The target was the bacterial flagellar assembly factor FliW.

Target sequence: MKIATTRFGDVDVPESEVYSFPEGILGFSDIRQYVVLNNPKGGPFQWLQSLELPSLAFVVCDPRIFMSDYKIKVKEEDISSIKLYDIAGGFVLVIVTVPKDPMEMTANLLGPLIFNPKEKLAKQLVLSESGYTTKHKILKGDEQGSVKD

Starting binder sequence: NKNADPKDIAVMLLYYYLAIRKAKSTEELLSYIREALSFFEEKGQKRIASKFREALEEVEKNAGKLSLRELKRIFVRILAEN

This is the structural model for those sequences.
């Protein structure tokens, strides 16, 4: 299928690659259909592109690329709405905010996106008691300044 | 296009940041820092290039004196500073 995007123009994507977010993403609850596009230039970032709003795309990445010990403690009831019964059956991306100064880029570790690749369903969790932040500075390492090997 | 999108710059910045953190030797660490410096200079990213230049100088100064882990901490600290 062909989708319109402001960043990439018209993009041809298989319908089988489309994810449904039944509850949407925070601040965009009425926009529910997305595709994950690879960055043409490579690197760790991907784009979560709306099928419904050409101008809406989130920069996303696997949080373990910059925080290898990132963990999601989740109850089955939190992910059963996307027909996922074990977190290991899915994959995780976090939204990255890139300001004018790319050195200050942040990741929303509190609100990860959980994807069920079998059912093509996804949702945003809120890890309320995790101690994670919505504005984790990616280039600062841990907030205590440690480098992890 | 002359005006690099901050997101495109961020992609390469994270690539080099991770490559440096995962370097297995001081030689590999320095090689990535030099490559990043050259890349960001070529892209006209003066502030970012300045950080990599400072990191290169401090890591080279300490390469025979500090462990790989300590050298990586210097790099991370320099990028974290304003």
């Amino acid at each position: 299928m062909k989708i319109a995007t402001t960043r990439f123009g018209d993009v041809d994507v298989p319908e089988s690659e489309v994810y449904s977010f039944p509850e949407g993403i925070l601040g965009f609850s009425d926009i529910r259909q997305y595709v994950v596009l690879n960055n043409p230039k490579g690197g760790p970032f991907q784009w979560l592109q709306s099928l419904e709003l050409p101008s809406l795309a989130f920069v996303v990445c696997d949080p373990r690329i910059f925080m290898s010990d990132y963990k999601i403690k989740v109850k089955e009831e939190d992910i059963s709405s996307i027909k996922l019964y074990d977190i290991a059956g899915g994959f995780v991306l976090v939204i990255v905010t890139v300001p004018k100064d790319p050195m200050e880029m942040t990741a929303n570790l509190l609100g990860p996106l959980i994807f069920n690749p079998k059912e093509k369903l996804a949702k945003q969790l809120v890890l309320s008691e995790s101690g994670y932040t919505t504005k984790h500075k990616i280039l600062k390492g841990d907030e205590q300044g440690s480098v992890k090997d | 296009n002359k005006n690099a999108d901050p997101k495109d710059i961020a992609v390469m910045l994270l690539y080099y940041y991770l490559a440096i953190r995962k370097a297995k030797s001081t030689e590999e660490l320095l090689s990535y820092i030099r490559e990043a410096l050259s890349f960001f200079e070529e892209k006209g990213q003066k502030r970012i290039a300045s950080k990599f230049r400072e990191a290169l100088e401090e890591v080279e100064k300490n390469a025979g004196k500090l462990s790989l882990r300590e050298l990586k901490r210097i790099f991370v600290r320099i990028l974290a500073e304003n």

Every structure and outcome here reflects a computed view of the interface, not a laboratory measurement.

In the first variant, p.Lys51Gln, p.Arg69Lys and p.Ala80Arg together reduced predicted binding. Binder residue 51 still only grazed target Met103, while residue 69 lost its faint contact with target Asp149. In helix 4, Ala80 had made a backbone hydrogen bond to target Lys140; arginine bonded to the backbone of target Leu139 instead. Placing a positive charge beside that lysine may have been unfavorable. The starting design remained the parent.

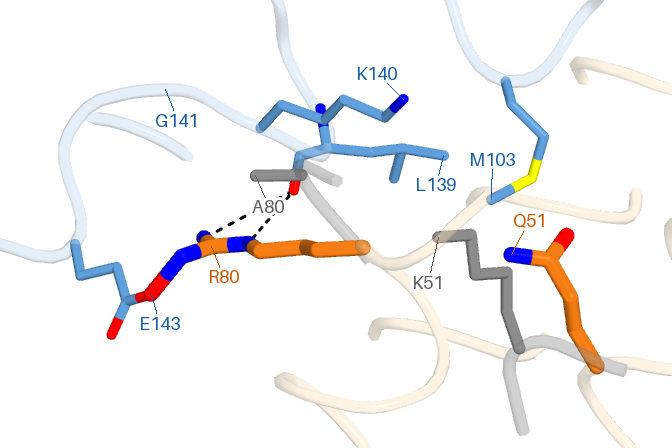
Binder changes p.Ala80Arg and p.Lys51Gln near target Met103, Leu139 and Lys140, with old side chains gray, new ones orange and target residues blue. These views use one predicted model apiece and draw its polar contacts as dashes; only those that persist from model to model count as bonds in the text.

The binder bearing p.Arg73Lys was predicted to perform much like the parent. This helix 4 arginine had only brushed target Val147, and lysine made no lasting contact. The charge was preserved and there was apparently little to lose. The change was not kept.

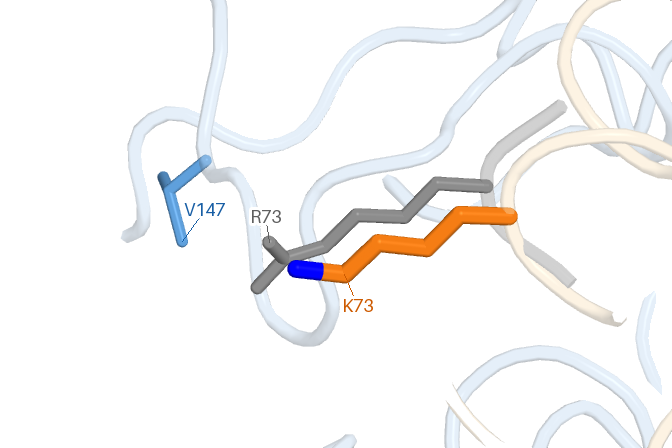
Binder change p.Arg73Lys near target Val147.

The variant with p.Tyr17Phe and p.Lys51Arg was a weaker binder in the prediction, and was dropped. In helix 1, phenylalanine lay against target Leu139 just as tyrosine had, despite lacking the hydroxyl. In helix 3, arginine made fuller contact with target Met103 than lysine had. These contacts did not explain the decline.

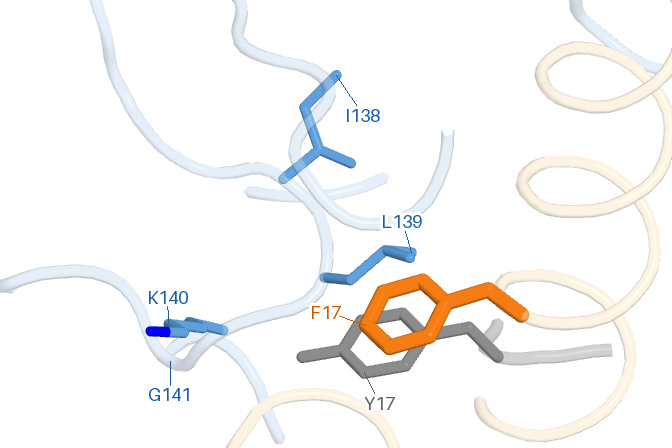
Binder change p.Tyr17Phe beside target Ile138, Leu139 and Lys140.

With p.Leu14Ile, predicted engagement with the target strengthened. Both side chains sat in helix 1 against target Pro44 and Phe45, a nonpolar surface suited to either. Isoleucine branches closer to the backbone and may have fitted a little differently, but the contacts showed no clear cause. This variant became the parent.

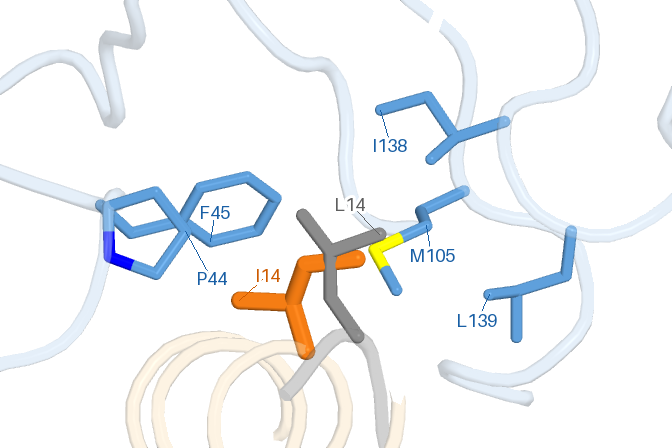
Binder change p.Leu14Ile beside target Pro44 and Phe45.

The next variant combined p.Ala10Gly, p.Ile14Leu and p.Tyr15Asp, all in helix 1, and was predicted to bind far more strongly than the parent. Alanine had rested on target Val98 and Met105, which glycine only skimmed. The restored Leu14 now met target Phe45, Val96 and Met105. Tyr15 had lain over target Gly42 and Gly43, whereas aspartate hydrogen-bonded to target Asn39 and touched Gly43 and Phe45.

Further along the helix, binder Tyr17, Leu18 and Ala19 gained target Ile138, Cys61 and Pro44, respectively, while binder Lys7 lost several contacts. Smaller residues at 10 and 15 may have let the helix settle differently, though no single change could be credited. All three were carried forward.

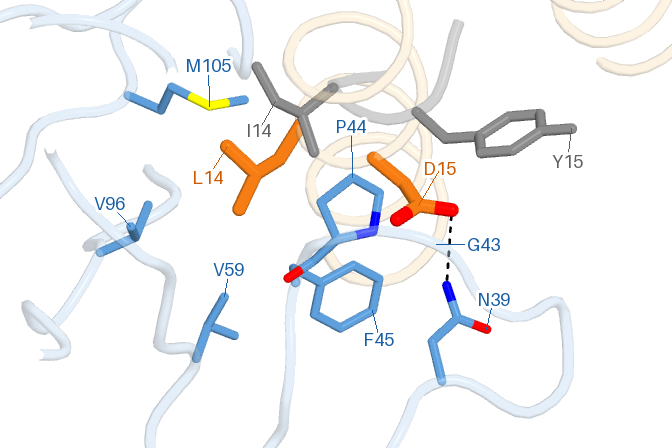
Binder changes p.Ile14Leu and p.Tyr15Asp among target Asn39, Gly43, Phe45, Val96 and Met105.

Relative to this parent, p.Leu13Phe and p.Arg47Lys gave a poorer predicted binder. Phenylalanine in helix 1 kept leucine's target partners, Pro102, Met103, Met105 and Leu139. Lysine in helix 3 preserved the salt bridge to target Asp101 and also touched Met103. However, binder Asp8 lost its salt bridge to target Arg7, and binder Ala80 came away from target Lys140. The larger ring may have shifted the binder. Neither change was kept.

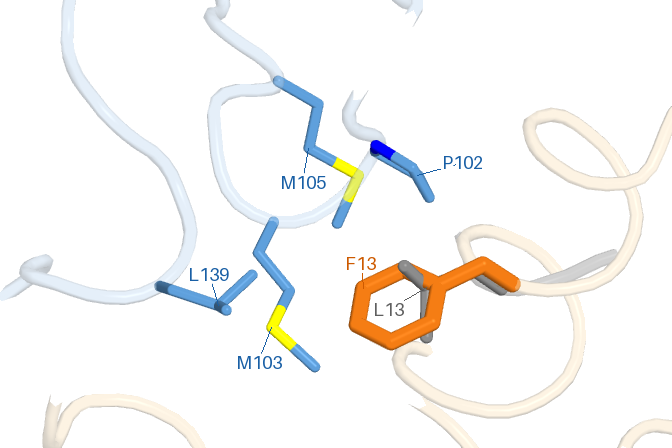
Binder change p.Leu13Phe among target Pro102, Met103, Met105 and Leu139.

The combined effect of p.Lys7Phe, p.Val11Glu and p.Ala80Gly was a large fall in predicted binding, so the parent stood. Lys7 had touched target Trp47, and phenylalanine added target Arg7, Phe45 and Val59. Val11 had nestled against target Phe45, Trp47 and Val59; glutamate instead hydrogen-bonded to target Asn39 and the Phe45 backbone, while binder Asp15 lost its own bond to Asn39. Gly80 gave up the backbone bond to target Lys140. Putting a charge where valine had covered a hydrophobic patch was one plausible cost.

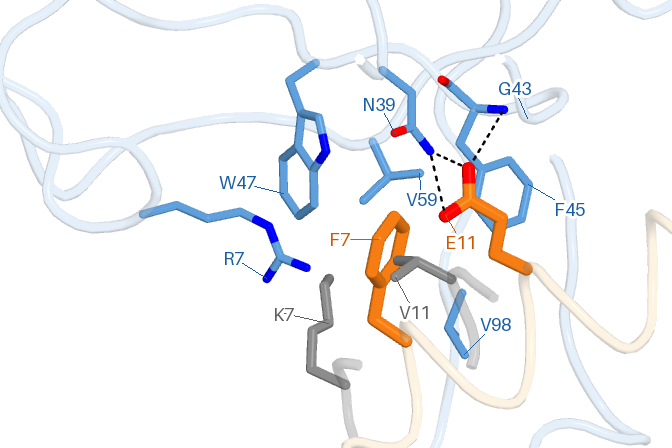
Binder changes p.Val11Glu and p.Lys7Phe near target Asn39, Phe45, Trp47 and Val59.

The binder carrying p.Lys7Tyr, p.Arg69Lys and p.Val76Leu fell far short of the parent in predicted binding and was discarded. Tyrosine reached target Arg7 and Val59 as well as Trp47, but binder Val11 lost that tryptophan and binder Leu14 lost target Val96. In helix 4, residue 69 left target Asp149, and residue 76 traded a glancing contact with target Leu139 for one with Val147. New contacts at one position may have cost its neighbors theirs.

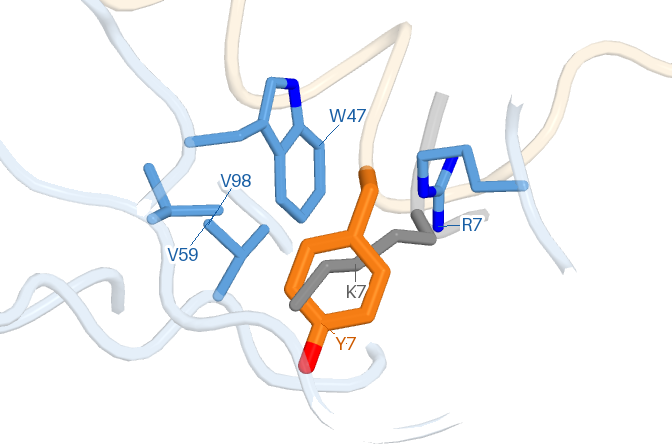
Binder change p.Lys7Tyr near target Arg7, Trp47 and Val59.

The variant with p.Leu13Tyr and p.Arg21Val was expected to be a far weaker binder and was not kept. Leu13 had occupied the nonpolar patch around target Met103 and Met105. Arg21, further along helix 1, had lain against target Ile65 and Phe66 and hydrogen-bonded to the latter's backbone. The variant could not be placed reliably on the target, so its contacts were unknown. Tyrosine may have been too bulky, and a valine side chain could not supply that hydrogen bond.

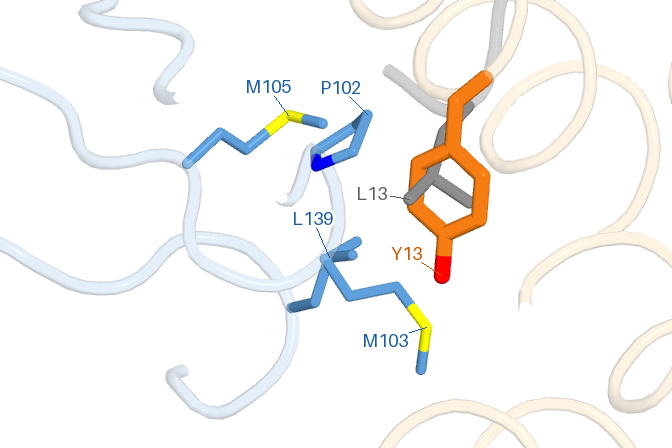
Binder change p.Leu13Tyr with target Pro102, Met103, Met105 and Leu139.

With p.Arg69Tyr and p.Ala80Val, modelled engagement faded sharply, and the parent was retained. Tyrosine found no steady partner where arginine had touched target Asp149. Valine spread across target Leu139, Lys140 and Gly141, but both its backbone hydrogen bond to Lys140 and the bond from binder Asn82 to that lysine disappeared. A branched side chain may have disturbed the end of helix 4.

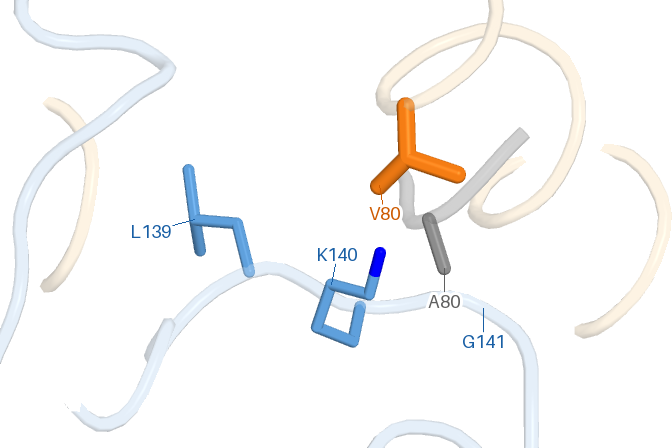
Binder change p.Ala80Val beside target Leu139, Lys140 and Gly141.

The variant pairing p.Lys7Phe with p.Lys22Ile was predicted to bind more strongly than the parent. Lys7 had touched target Trp47, whereas phenylalanine contacted target Arg7, Trp47 and Val98. Isoleucine kept Lys22's target partners, Pro44 and Ile65. Both changes replaced a flexible, charged side chain in helix 1 with a hydrophobic one facing largely nonpolar surface, which probably suited it better. Their shares could not be separated, but the result suggested that Phe7's earlier setback had involved its companion changes. This became the parent.

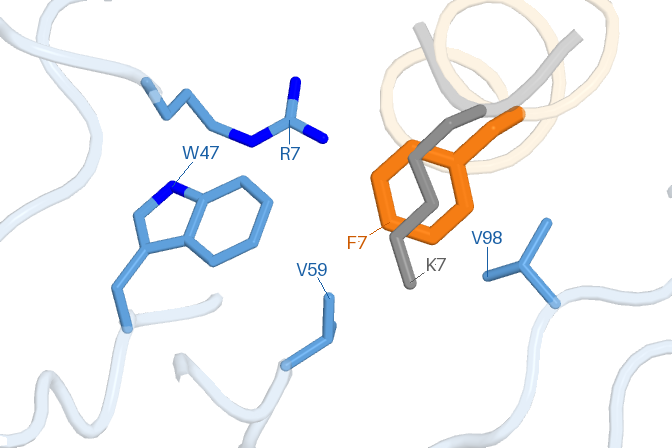
Binder change p.Lys7Phe beside target Arg7, Trp47 and Val98.

Against the new parent, p.Phe7Met and p.Ala80Val lowered predicted binding and were set aside. Methionine kept target Arg7, Trp47 and Val98, though without a flat ring to lay against them. Valine again extended alanine's contact with target Lys140 to Leu139 and Gly141. Despite some gains elsewhere, binder Leu18, Arg21 and Ile22 lost target Phe45, Ile65 and Pro44, respectively, suggesting that the far end of helix 1 had shifted.

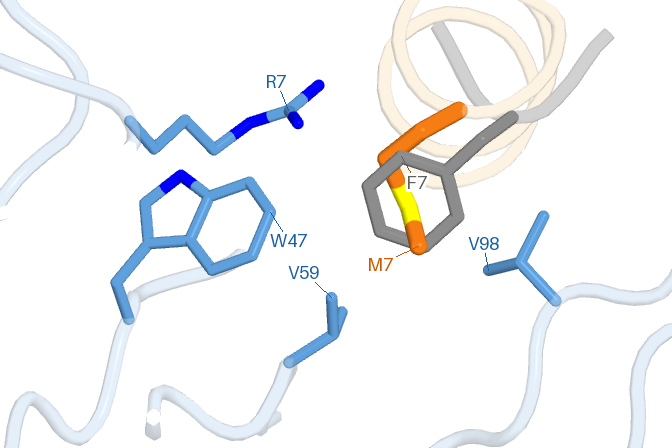
Binder change p.Phe7Met beside target Arg7, Trp47 and Val98.

Together, p.Phe7Ile and p.Leu79Val cut predicted binding severely and were not kept. Isoleucine removed the ring beside target Trp47, and valine shortened a helix 4 residue that had only skimmed target Met103 and Leu139. No dependable binding arrangement emerged, leaving the cause uncertain. Both new residues branch near the backbone, which generally suits helices less well.

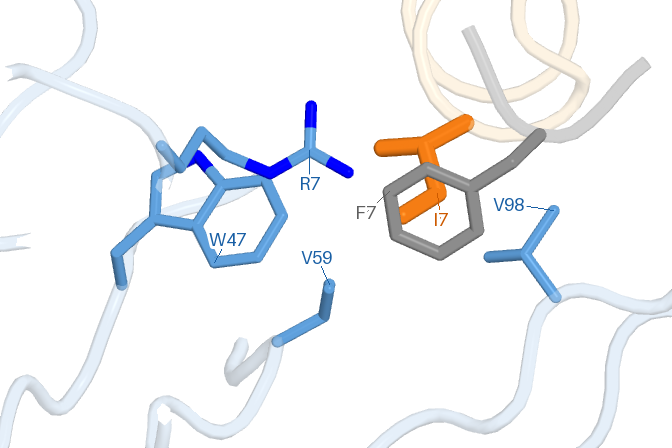
Binder change p.Phe7Ile with target Arg7, Trp47 and Val98.

The binder bearing p.Arg69Asn roughly matched the parent in predicted binding, and the parent stayed. Asparagine still touched target Asp149 but could not form arginine's salt bridge. Binder Arg73 took over that pairing, which may explain why the change cost so little.

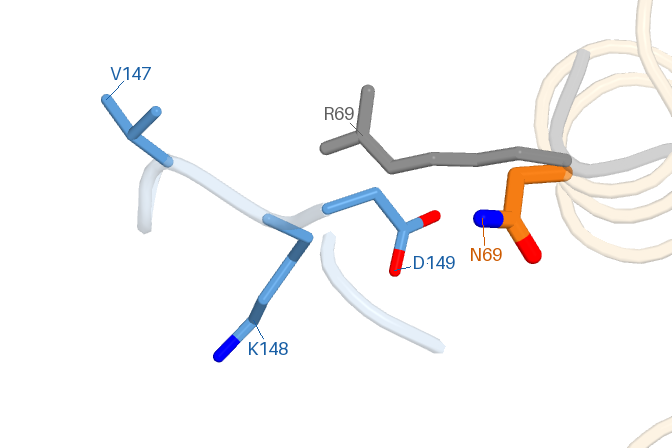
Binder change p.Arg69Asn near target Val147, Lys148 and Asp149.

As a variant of the parent, p.Leu18Phe was a far weaker predicted binder and was discarded. Leucine had sat in helix 1 among target Pro44, Phe45, Cys61 and Ile65. Phenylalanine lost target Phe45 and reached Phe66 and Ile138, while binder Ala19 lost target Pro44. Binder Arg21 exchanged its packing against target Ile65 for a hydrogen bond to that residue's backbone. Since the change stood alone, the likely lesson was that this hydrophobic site fitted leucine better than a larger, rigid ring.

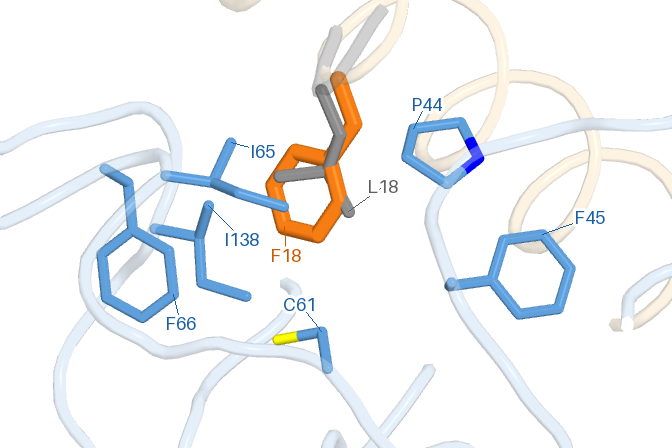
Binder change p.Leu18Phe among target Pro44, Phe45, Cys61, Ile65 and Phe66.

With p.Asp15Glu, p.Ile78Leu and p.Ala80Leu, predicted engagement weakened greatly, and the parent was kept. Glutamate lost aspartate's hydrogen bond to target Asn39 and its contact with Phe45, bonding to the target Gly43 backbone instead. Residue 78 had no steady target contact in either form, and Leu80 added target Leu139 to Lys140. Binder Met12, Ala19 and Arg21 all lost contacts, so the longer acid may have displaced helix 1, although its effect was not isolated.

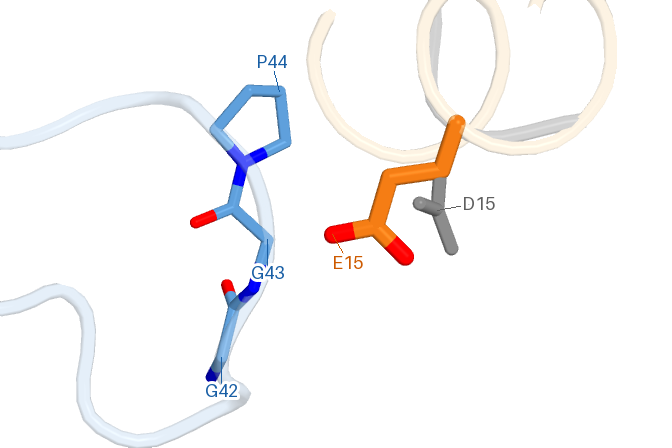
Binder change p.Asp15Glu near target Gly42, Gly43 and Pro44, with the old binder laid onto the new pose.

The best design overall carried p.Lys7Phe, p.Ala10Gly, p.Tyr15Asp and p.Lys22Ile. It was predicted to bind far better than the starting design, with a confidently modelled interface.

Final binder sequence: NKNADPFDIGVMLLDYYLAIRIAKSTEELLSYIREALSFFEEKGQKRIASKFREALEEVEKNAGKLSLRELKRIFVRILAEN

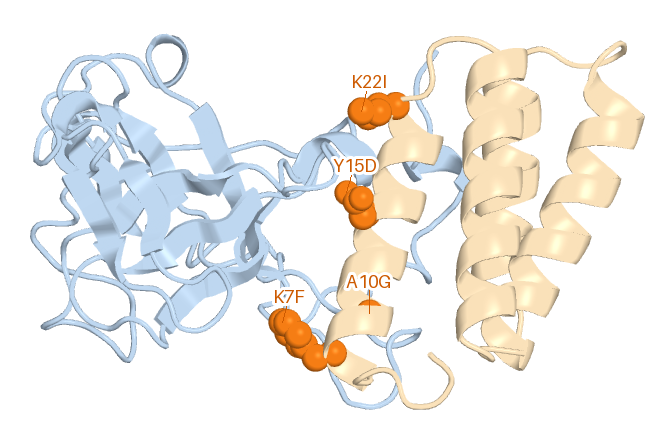
The final complex, with the target pale blue, the binder pale orange and side chains that differ from the start as orange spheres.

The predictions favored an interface carried by binder helix 1, with hydrophobic side chains of well-matched size. Phe7 and Val11 covered target Trp47, Leu13 met target Met103 and Met105, Leu14 and Leu18 flanked target Phe45, Tyr17 lay against target Ile138 and Leu139, and Arg21 and Ile22 reached target Ile65. The favored combination also included glycine at 10 and a short acid at 15 facing target Asn39. Binder Asp8 and Arg47 supplied salt bridges to target Arg7 and Asp101, while binder positions 69 and 73 tolerated asparagine and lysine, respectively.

The clearest thing to avoid was phenylalanine at binder position 18. Rings at 13, glutamate at 11 or 15, and replacements for Ala80 also appeared only in variants with weaker predicted binding, though always alongside other changes. Overall, the predictions favored keeping helix 1 snugly seated over adding bulk to reach more of the target.